Interviewer: What is the target?

Designer: An FeS cluster biogenesis domain-containing protein from a Dehalococcoidia bacterium, possibly just one domain of it.

Interviewer: Here is the target sequence: MLTVTEKAKSELAKIVRNRDLSPSQILRLTIPPKWTGEGDFGIVIDAPDSEDIVIKYDGLGILRLESDVALQLSRSMLDFKETPAGIGFSLDVF

And here is the starting design, an 86-residue minibinder: MSYDLEEFRRRILRRVRRLRIRGARYSVRAEIEPEPWGEVLFVEAEIEKDGRPHTEQYLFLGRRGSDEFLEDFIRRFRRRVRRIAR

Where does it sit?

Designer: Along the target strand running from Gly42 to Asp46, flanked by a helix carrying Ile15 and Arg19 and a loop carrying Pro32. The binder's third strand pairs with that strand, and its second helix lies alongside. Every structure and outcome here is a computed prediction, with nothing measured.

Interviewer: Round one makes two substitutions in the binder, Trp37Tyr + Phe69Met. What's the predicted effect on binding?

Designer: Negative, compared with the start, our reference. Trp37, in a loop, rests against target Ile15 and Phe80, while Phe69, in the second helix, covers target Pro32 and Asp40 through Gly42. Both may need their broad rings, but the variant has no reliable pose, and the substitutions can't be separated.

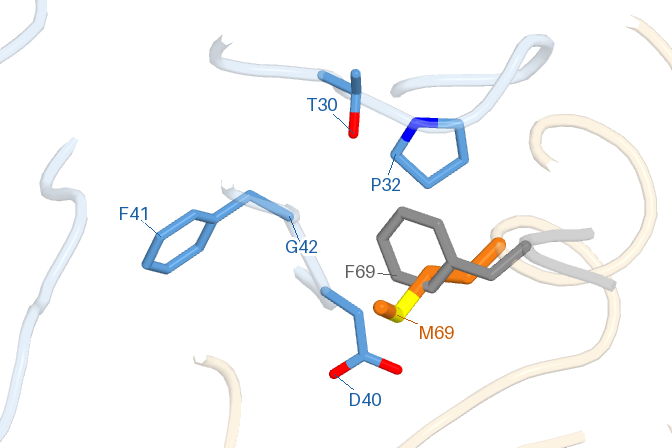
Phe69Met near target Pro32, Phe41 and Gly42, with the old side chain gray, the new one orange and target residues blue. In every panel, a dashed line is a polar contact in that particular model; the discussion ignores those that don't recur across predictions.

Interviewer: What's the computed verdict on Glu33Phe + Phe60Val?

Designer: Unfavorable: weaker binding, with no trustworthy pose. In the first strand, phenylalanine cannot keep Glu33's salt bridge to target Arg19. In the third, valine offers less surface than Phe60 to cover target Gly42. Either could be responsible.

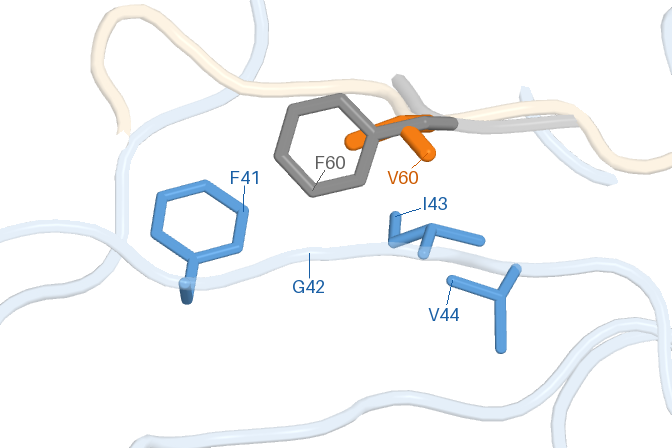
Phe60Val beside target Gly42 and Val44.

Interviewer: Is Leu61Phe predicted to be better, worse or a tie?

Designer: A tie, so the reference stays. This third-strand position keeps its backbone hydrogen bond and packing with target Ile43. The ring also reaches target Ile15, and binder Phe69 picks up target Ile31, but the extra contact brings no clear benefit.

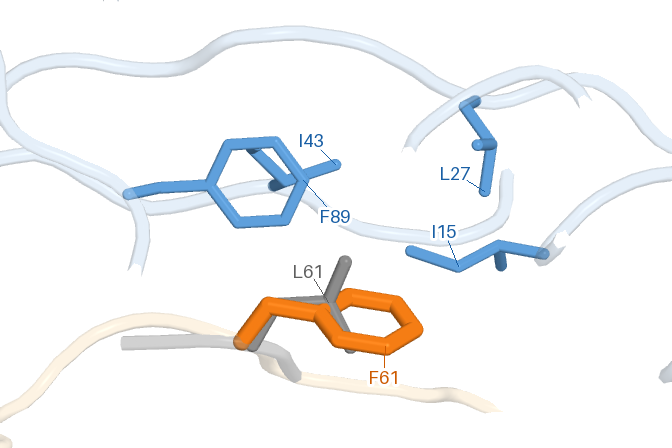
Leu61Phe near target Ile15 and Ile43.

Interviewer: Would Glu56Asp + Leu61Tyr leave predicted binding unaffected?

Designer: No, it would rise sharply, and this becomes the reference. Tyr61 touches target Ile15 and Ile43 as phenylalanine did, and adds a hydrogen bond to target Arg19. Binder Trp37 gains target Ile87 and Phe89, and binder Phe60 gains target Val44. Third-strand position 56 makes no lasting contact before or after, so I suspect the tyrosine, though it isn't tested alone.

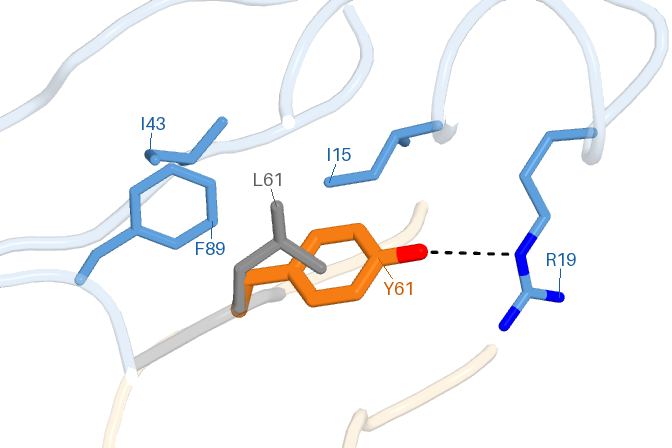
Leu61Tyr among target Ile15, Arg19, Ile43 and Phe89.

Interviewer: Would Phe60Tyr + Arg76Tyr be expected to bind less well than the reference?

Designer: Yes, far less well, and its placement is uncertain. Phe60 lies on target Gly42 and Val44, where a hydroxyl may fit poorly. Arg76, in the second helix, forms salt bridges with target Asp46 and Glu66 that tyrosine can't make. This pair alone doesn't tell us which matters.

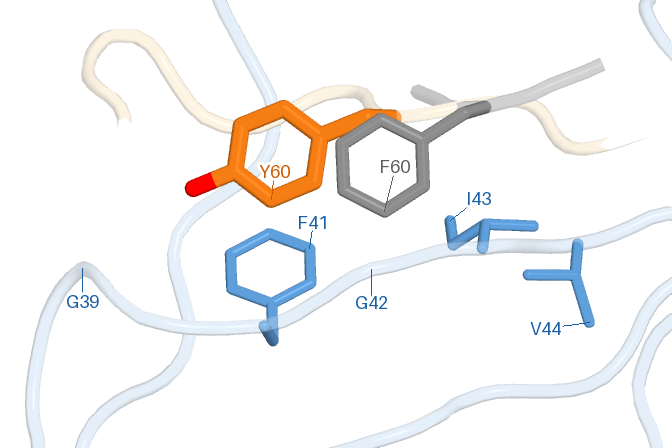
Phe60Tyr near target Gly42 and Val44.

Interviewer: Predicted gain, loss or no change from Trp37Tyr + Tyr58Phe?

Designer: A large loss, with no dependable pose. Trp37 sits against target Phe80, Ile87 and Phe89, a greasy patch that a smaller ring may cover poorly. But third-strand Tyr58, on target Val44, also loses its hydroxyl, so the cause remains open.

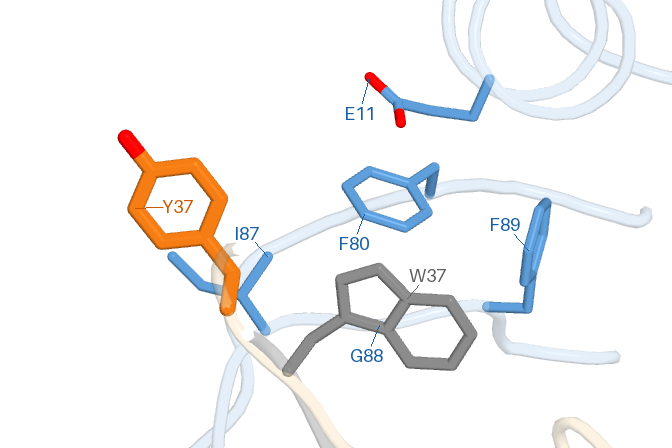
Trp37Tyr near target Phe80, Ile87 and Phe89.

Interviewer: What's the modelled effect of Phe60Tyr alone?

Designer: Strongly negative, again without a credible pose. One added hydroxyl is enough, perhaps because the snug, nonpolar spot over target Gly42 and Val44 offers it neither room nor a partner. That could account for round five without implicating position 76.

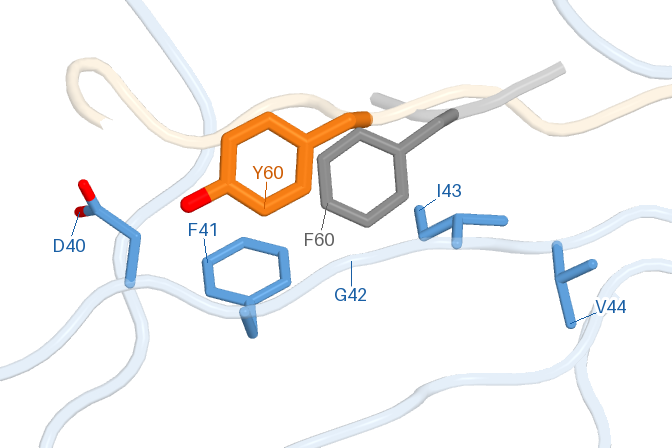
Phe60Tyr alongside target Gly42, Ile43 and Val44.

Interviewer: And the predicted verdict on Leu59Met?

Designer: Very unfavorable: much weaker binding. Methionine touches target Arg19 and Ile45 as leucine does, but the backbone hydrogen bond to Ile45 disappears, and binder Phe60 loses target Val44. In this setting, the flexible side chain seems to loosen the strand pairing.

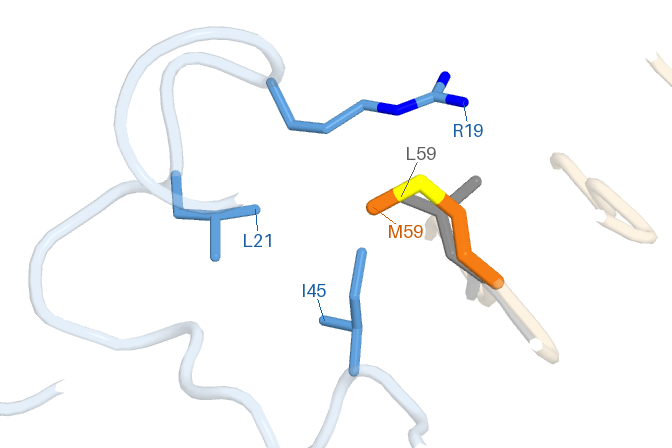
Leu59Met near target Arg19 and Ile45.

Interviewer: How would the predictions tag Tyr58Leu + Phe60Met?

Designer: Much worse, with no convincing pose. Both rings lie against target Val44, and Phe60 also covers target Gly42. The replacements remain hydrophobic, so flat shape may matter at one or both positions.

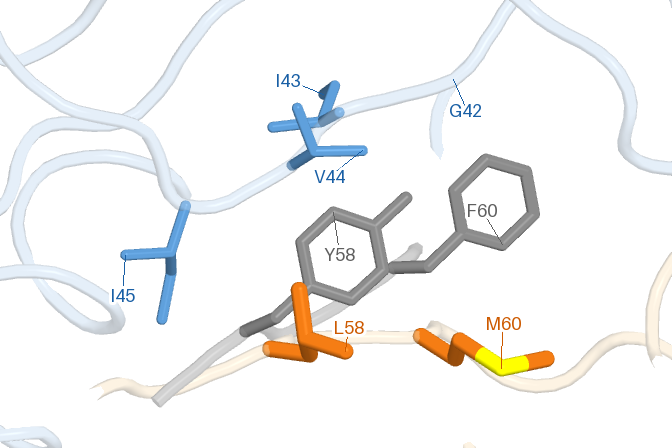
Tyr58Leu + Phe60Met along target Gly42 through Ile45.

Interviewer: Is Tyr61Glu expected to leave binding unchanged?

Designer: No, it would drop steeply, and no reliable pose emerges. Glutamate might in principle pair with target Arg19, but it replaces a ring lying on target Ile15 and Ile43. Putting a charge among those hydrophobic side chains is probably costly.

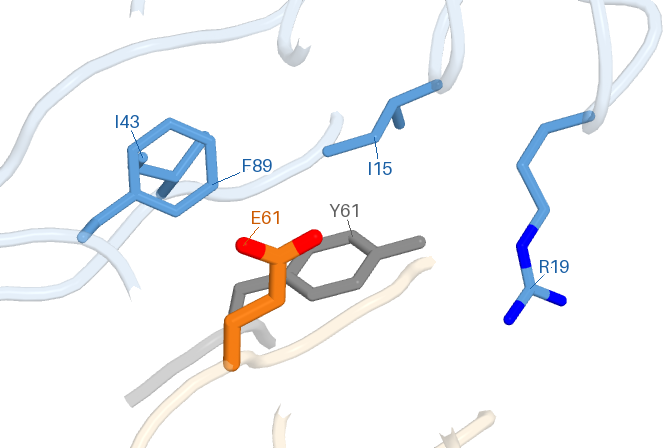
Tyr61Glu laid onto the earlier design's pose, near target Ile15, Arg19 and Ile43.

Interviewer: Would Leu59Met + Glu68Tyr bind less well in the model?

Designer: No, it would bind better, and it becomes the reference. In the second helix, Glu68 touched only target Pro33. Tyr68 lies against target Ile31, Pro32 and Pro33 and hydrogen-bonds to the Ile31 backbone. Met59 now keeps the backbone bond to target Ile45 and trades target Arg19 for Ile43. Binder Phe42, in the second strand, meets Arg19, and Tyr61 shifts from target Ile15 to Phe41. Since Met59 alone hurt, Tyr68 makes the difference, plausibly because rings stack well on prolines.

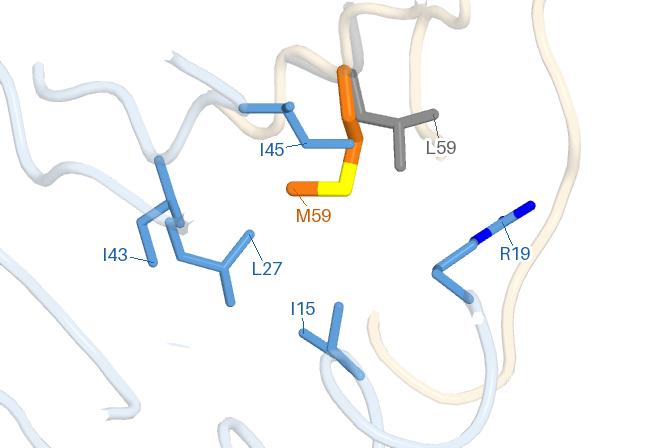
Leu59Met among target Arg19, Ile43 and Ile45.

Interviewer: Does Asp72Thr + Arg80Asn give a computed gain, loss or no change?

Designer: A loss. Both sit in the second helix. Asp72 only grazes target Thr30, whereas Arg80 has a salt bridge to target Asp46, and neither replacement holds a contact. Binder Tyr58 and Phe60 also slip off target Val44. The lost bridge is a plausible cause, but it isn't isolated.

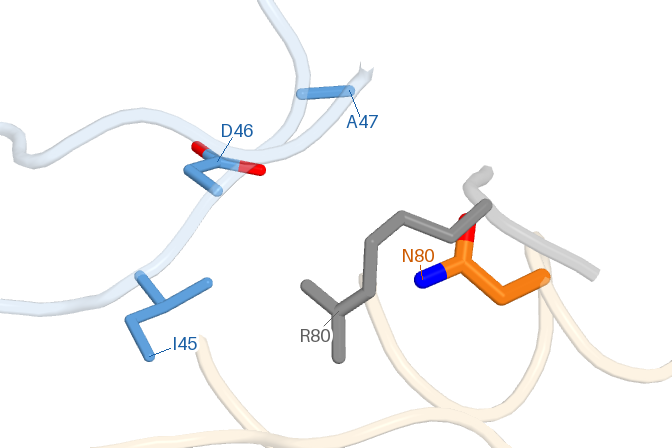
Arg80Asn near target Asp46.

Interviewer: What effect is predicted for Met59Val + Arg83Tyr?

Designer: Strongly negative. Val59 keeps the backbone bond to target Ile45 but swaps target Ile43 for Arg19. Binder Trp37 loses target Ile15 and Phe89, and binder Phe42 loses Arg19, although Tyr61 regains Ile15 and Arg19. Arg83, in the second helix, merely brushed target Pro48 and Asp49, and tyrosine holds nothing there. Valine may be too short, though both substitutions could contribute.

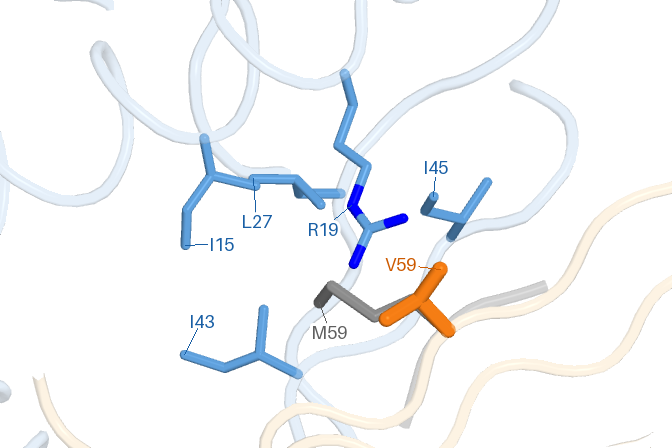
Met59Val near target Arg19, Ile43 and Ile45.

Interviewer: What verdict does the model give Tyr61Val?

Designer: Unfavorable: weaker binding. Valine keeps the backbone bond to target Ile43 and still touches target Phe89. It loses tyrosine's packing on target Phe41 and Ile43 and its hydrogen bond to the Phe89 backbone. A small side chain apparently preserves the pairing but underfills the space.

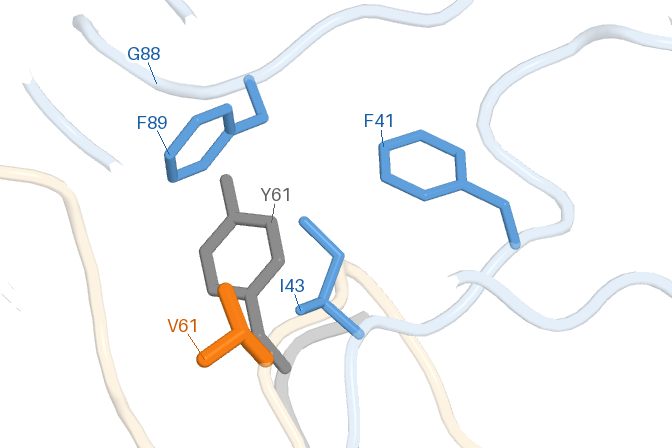
Tyr61Val among target Phe41, Ile43 and Phe89.

Interviewer: Better, worse or a tie for Arg76Tyr, as computed?

Designer: Better, and it's the new reference. Arginine had salt bridges to target Asp46 and Glu66 but sat near the like-charged target Arg28. Tyrosine lies on target Ile45 and Asp46 and hydrogen-bonds to target Gln25. Binder Asp56 and Gln57 also gain bonds to Gln25, and Gln57 to target Arg19, while binder Glu35 loses its bridge to Arg19. Packing, hydrogen bonds and relief from repulsion seem to outweigh the lost bridges.

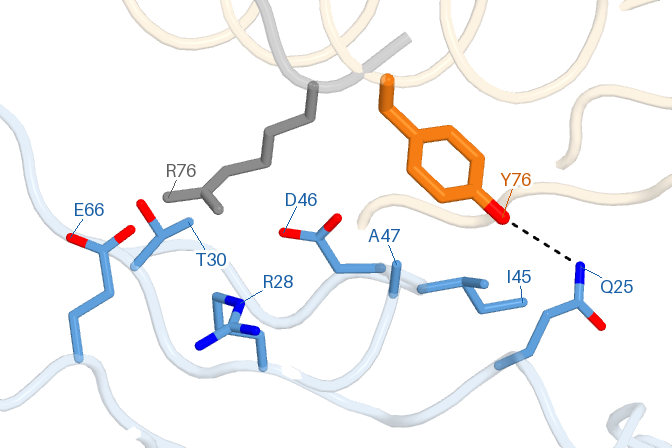
Arg76Tyr near target Gln25, Arg28, Ile45, Asp46 and Glu66.

Interviewer: Would predicted binding be unaffected by Tyr68Phe + Arg75Tyr?

Designer: No, it would fall a long way, with no trustworthy pose. Tyr68's hydrogen bond now goes to target Thr30, and phenylalanine lacks the hydroxyl for it. Arg75, in the second helix, has no stable target contact, so I suspect the hydroxyl, without being able to clear Tyr75.

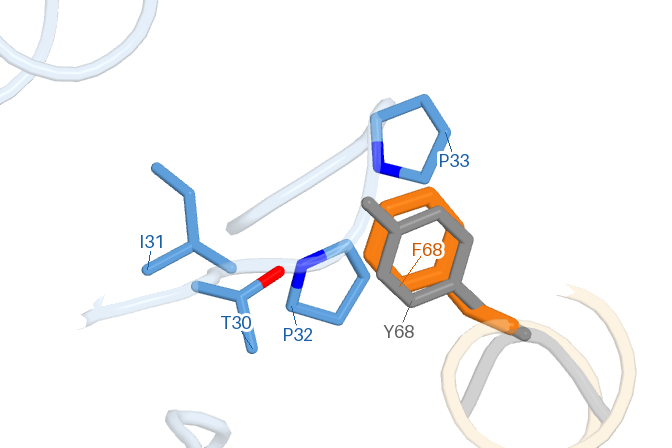
Tyr68Phe laid onto the earlier design's pose, beside target Thr30 through Pro33.

Interviewer: Is Tyr68Val expected to bind less well than the reference?

Designer: Yes, far less well, and it has no dependable placement. Valine supplies neither the hydroxyl for target Thr30 nor the ring that spans target Ile31, Pro32 and Pro33. That supports tyrosine as an anchor on this loop.

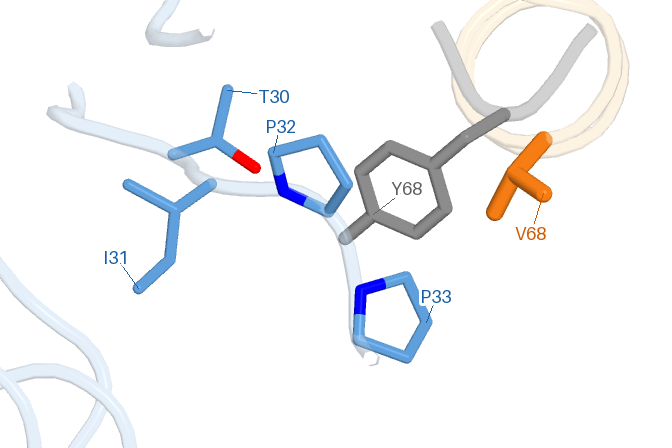
Tyr68Val laid onto the earlier design's pose, beside target Thr30 through Pro33.

Interviewer: Modelled gain, loss or no change from Phe42Tyr + Tyr58Val?

Designer: A large loss, without a credible pose. Binder Phe42 rests against target Arg19, and Tyr58 covers target Val44 and Ile45. The added hydroxyl might crowd the first spot, or valine might leave the second exposed.

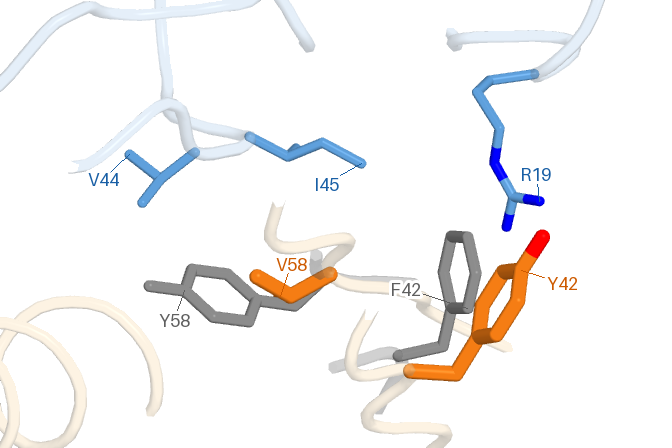
Phe42Tyr + Tyr58Val laid onto the earlier design's pose, near target Arg19, Val44 and Ile45.

Interviewer: What's the expected effect of Phe42Ala + Arg80Asn?

Designer: Strongly negative, with no reliable pose. Alanine removes the ring against target Arg19. Binder Arg80 now hydrogen-bonds to target Ser24 and lies against target Gln25, which asparagine may be too short to reach. Neither loss is isolated.

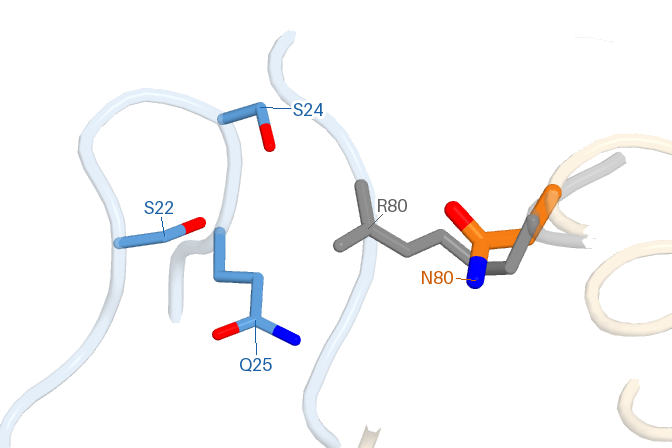
Arg80Asn laid onto the earlier design's pose, near target Ser24 and Gln25.

Interviewer: Which design comes out best overall?

Designer: The one from round fifteen, carrying Glu56Asp + Leu59Met + Leu61Tyr + Glu68Tyr + Arg76Tyr. It is predicted to bind far better than the start, with a confidently modelled interface.

Its sequence is: MSYDLEEFRRRILRRVRRLRIRGARYSVRAEIEPEPWGEVLFVEAEIEKDGRPHTDQYMFYGRRGSDYFLEDFIRYFRRRVRRIAR

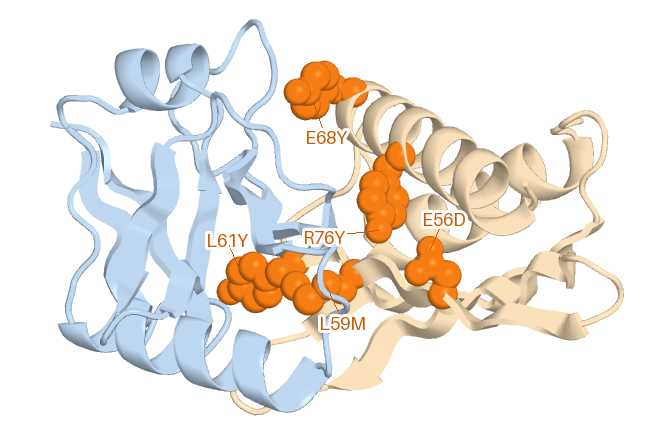
The final complex, with the target pale blue, the binder pale orange and side chains that differ from the start as orange spheres.

Interviewer: So what does this target want from a binder?

Designer: The predictions favor a strand paired through binder positions 59 and 61 with target Ile45 and Ile43. They favor phenylalanine at 60, over target Gly42 and Val44, and tyrosine at 61, combining bulk with a hydrogen bond. Methionine at 59 works only in designs that also have Tyr68.

On the binder's helix, they favor tyrosine at 68 for the target's proline loop, and at 76 for target Gln25 and Ile45. Trp37, Phe42, Tyr58, Phe69 and Arg80 look worth keeping, though each is changed only alongside another substitution.

They argue against a hydroxyl at 60, a negative charge at 61, and shrinking the rings at 61 or 68. Overall, they favor well-fitted aromatic side chains around the paired strand, with hydroxyls where the target offers a partner.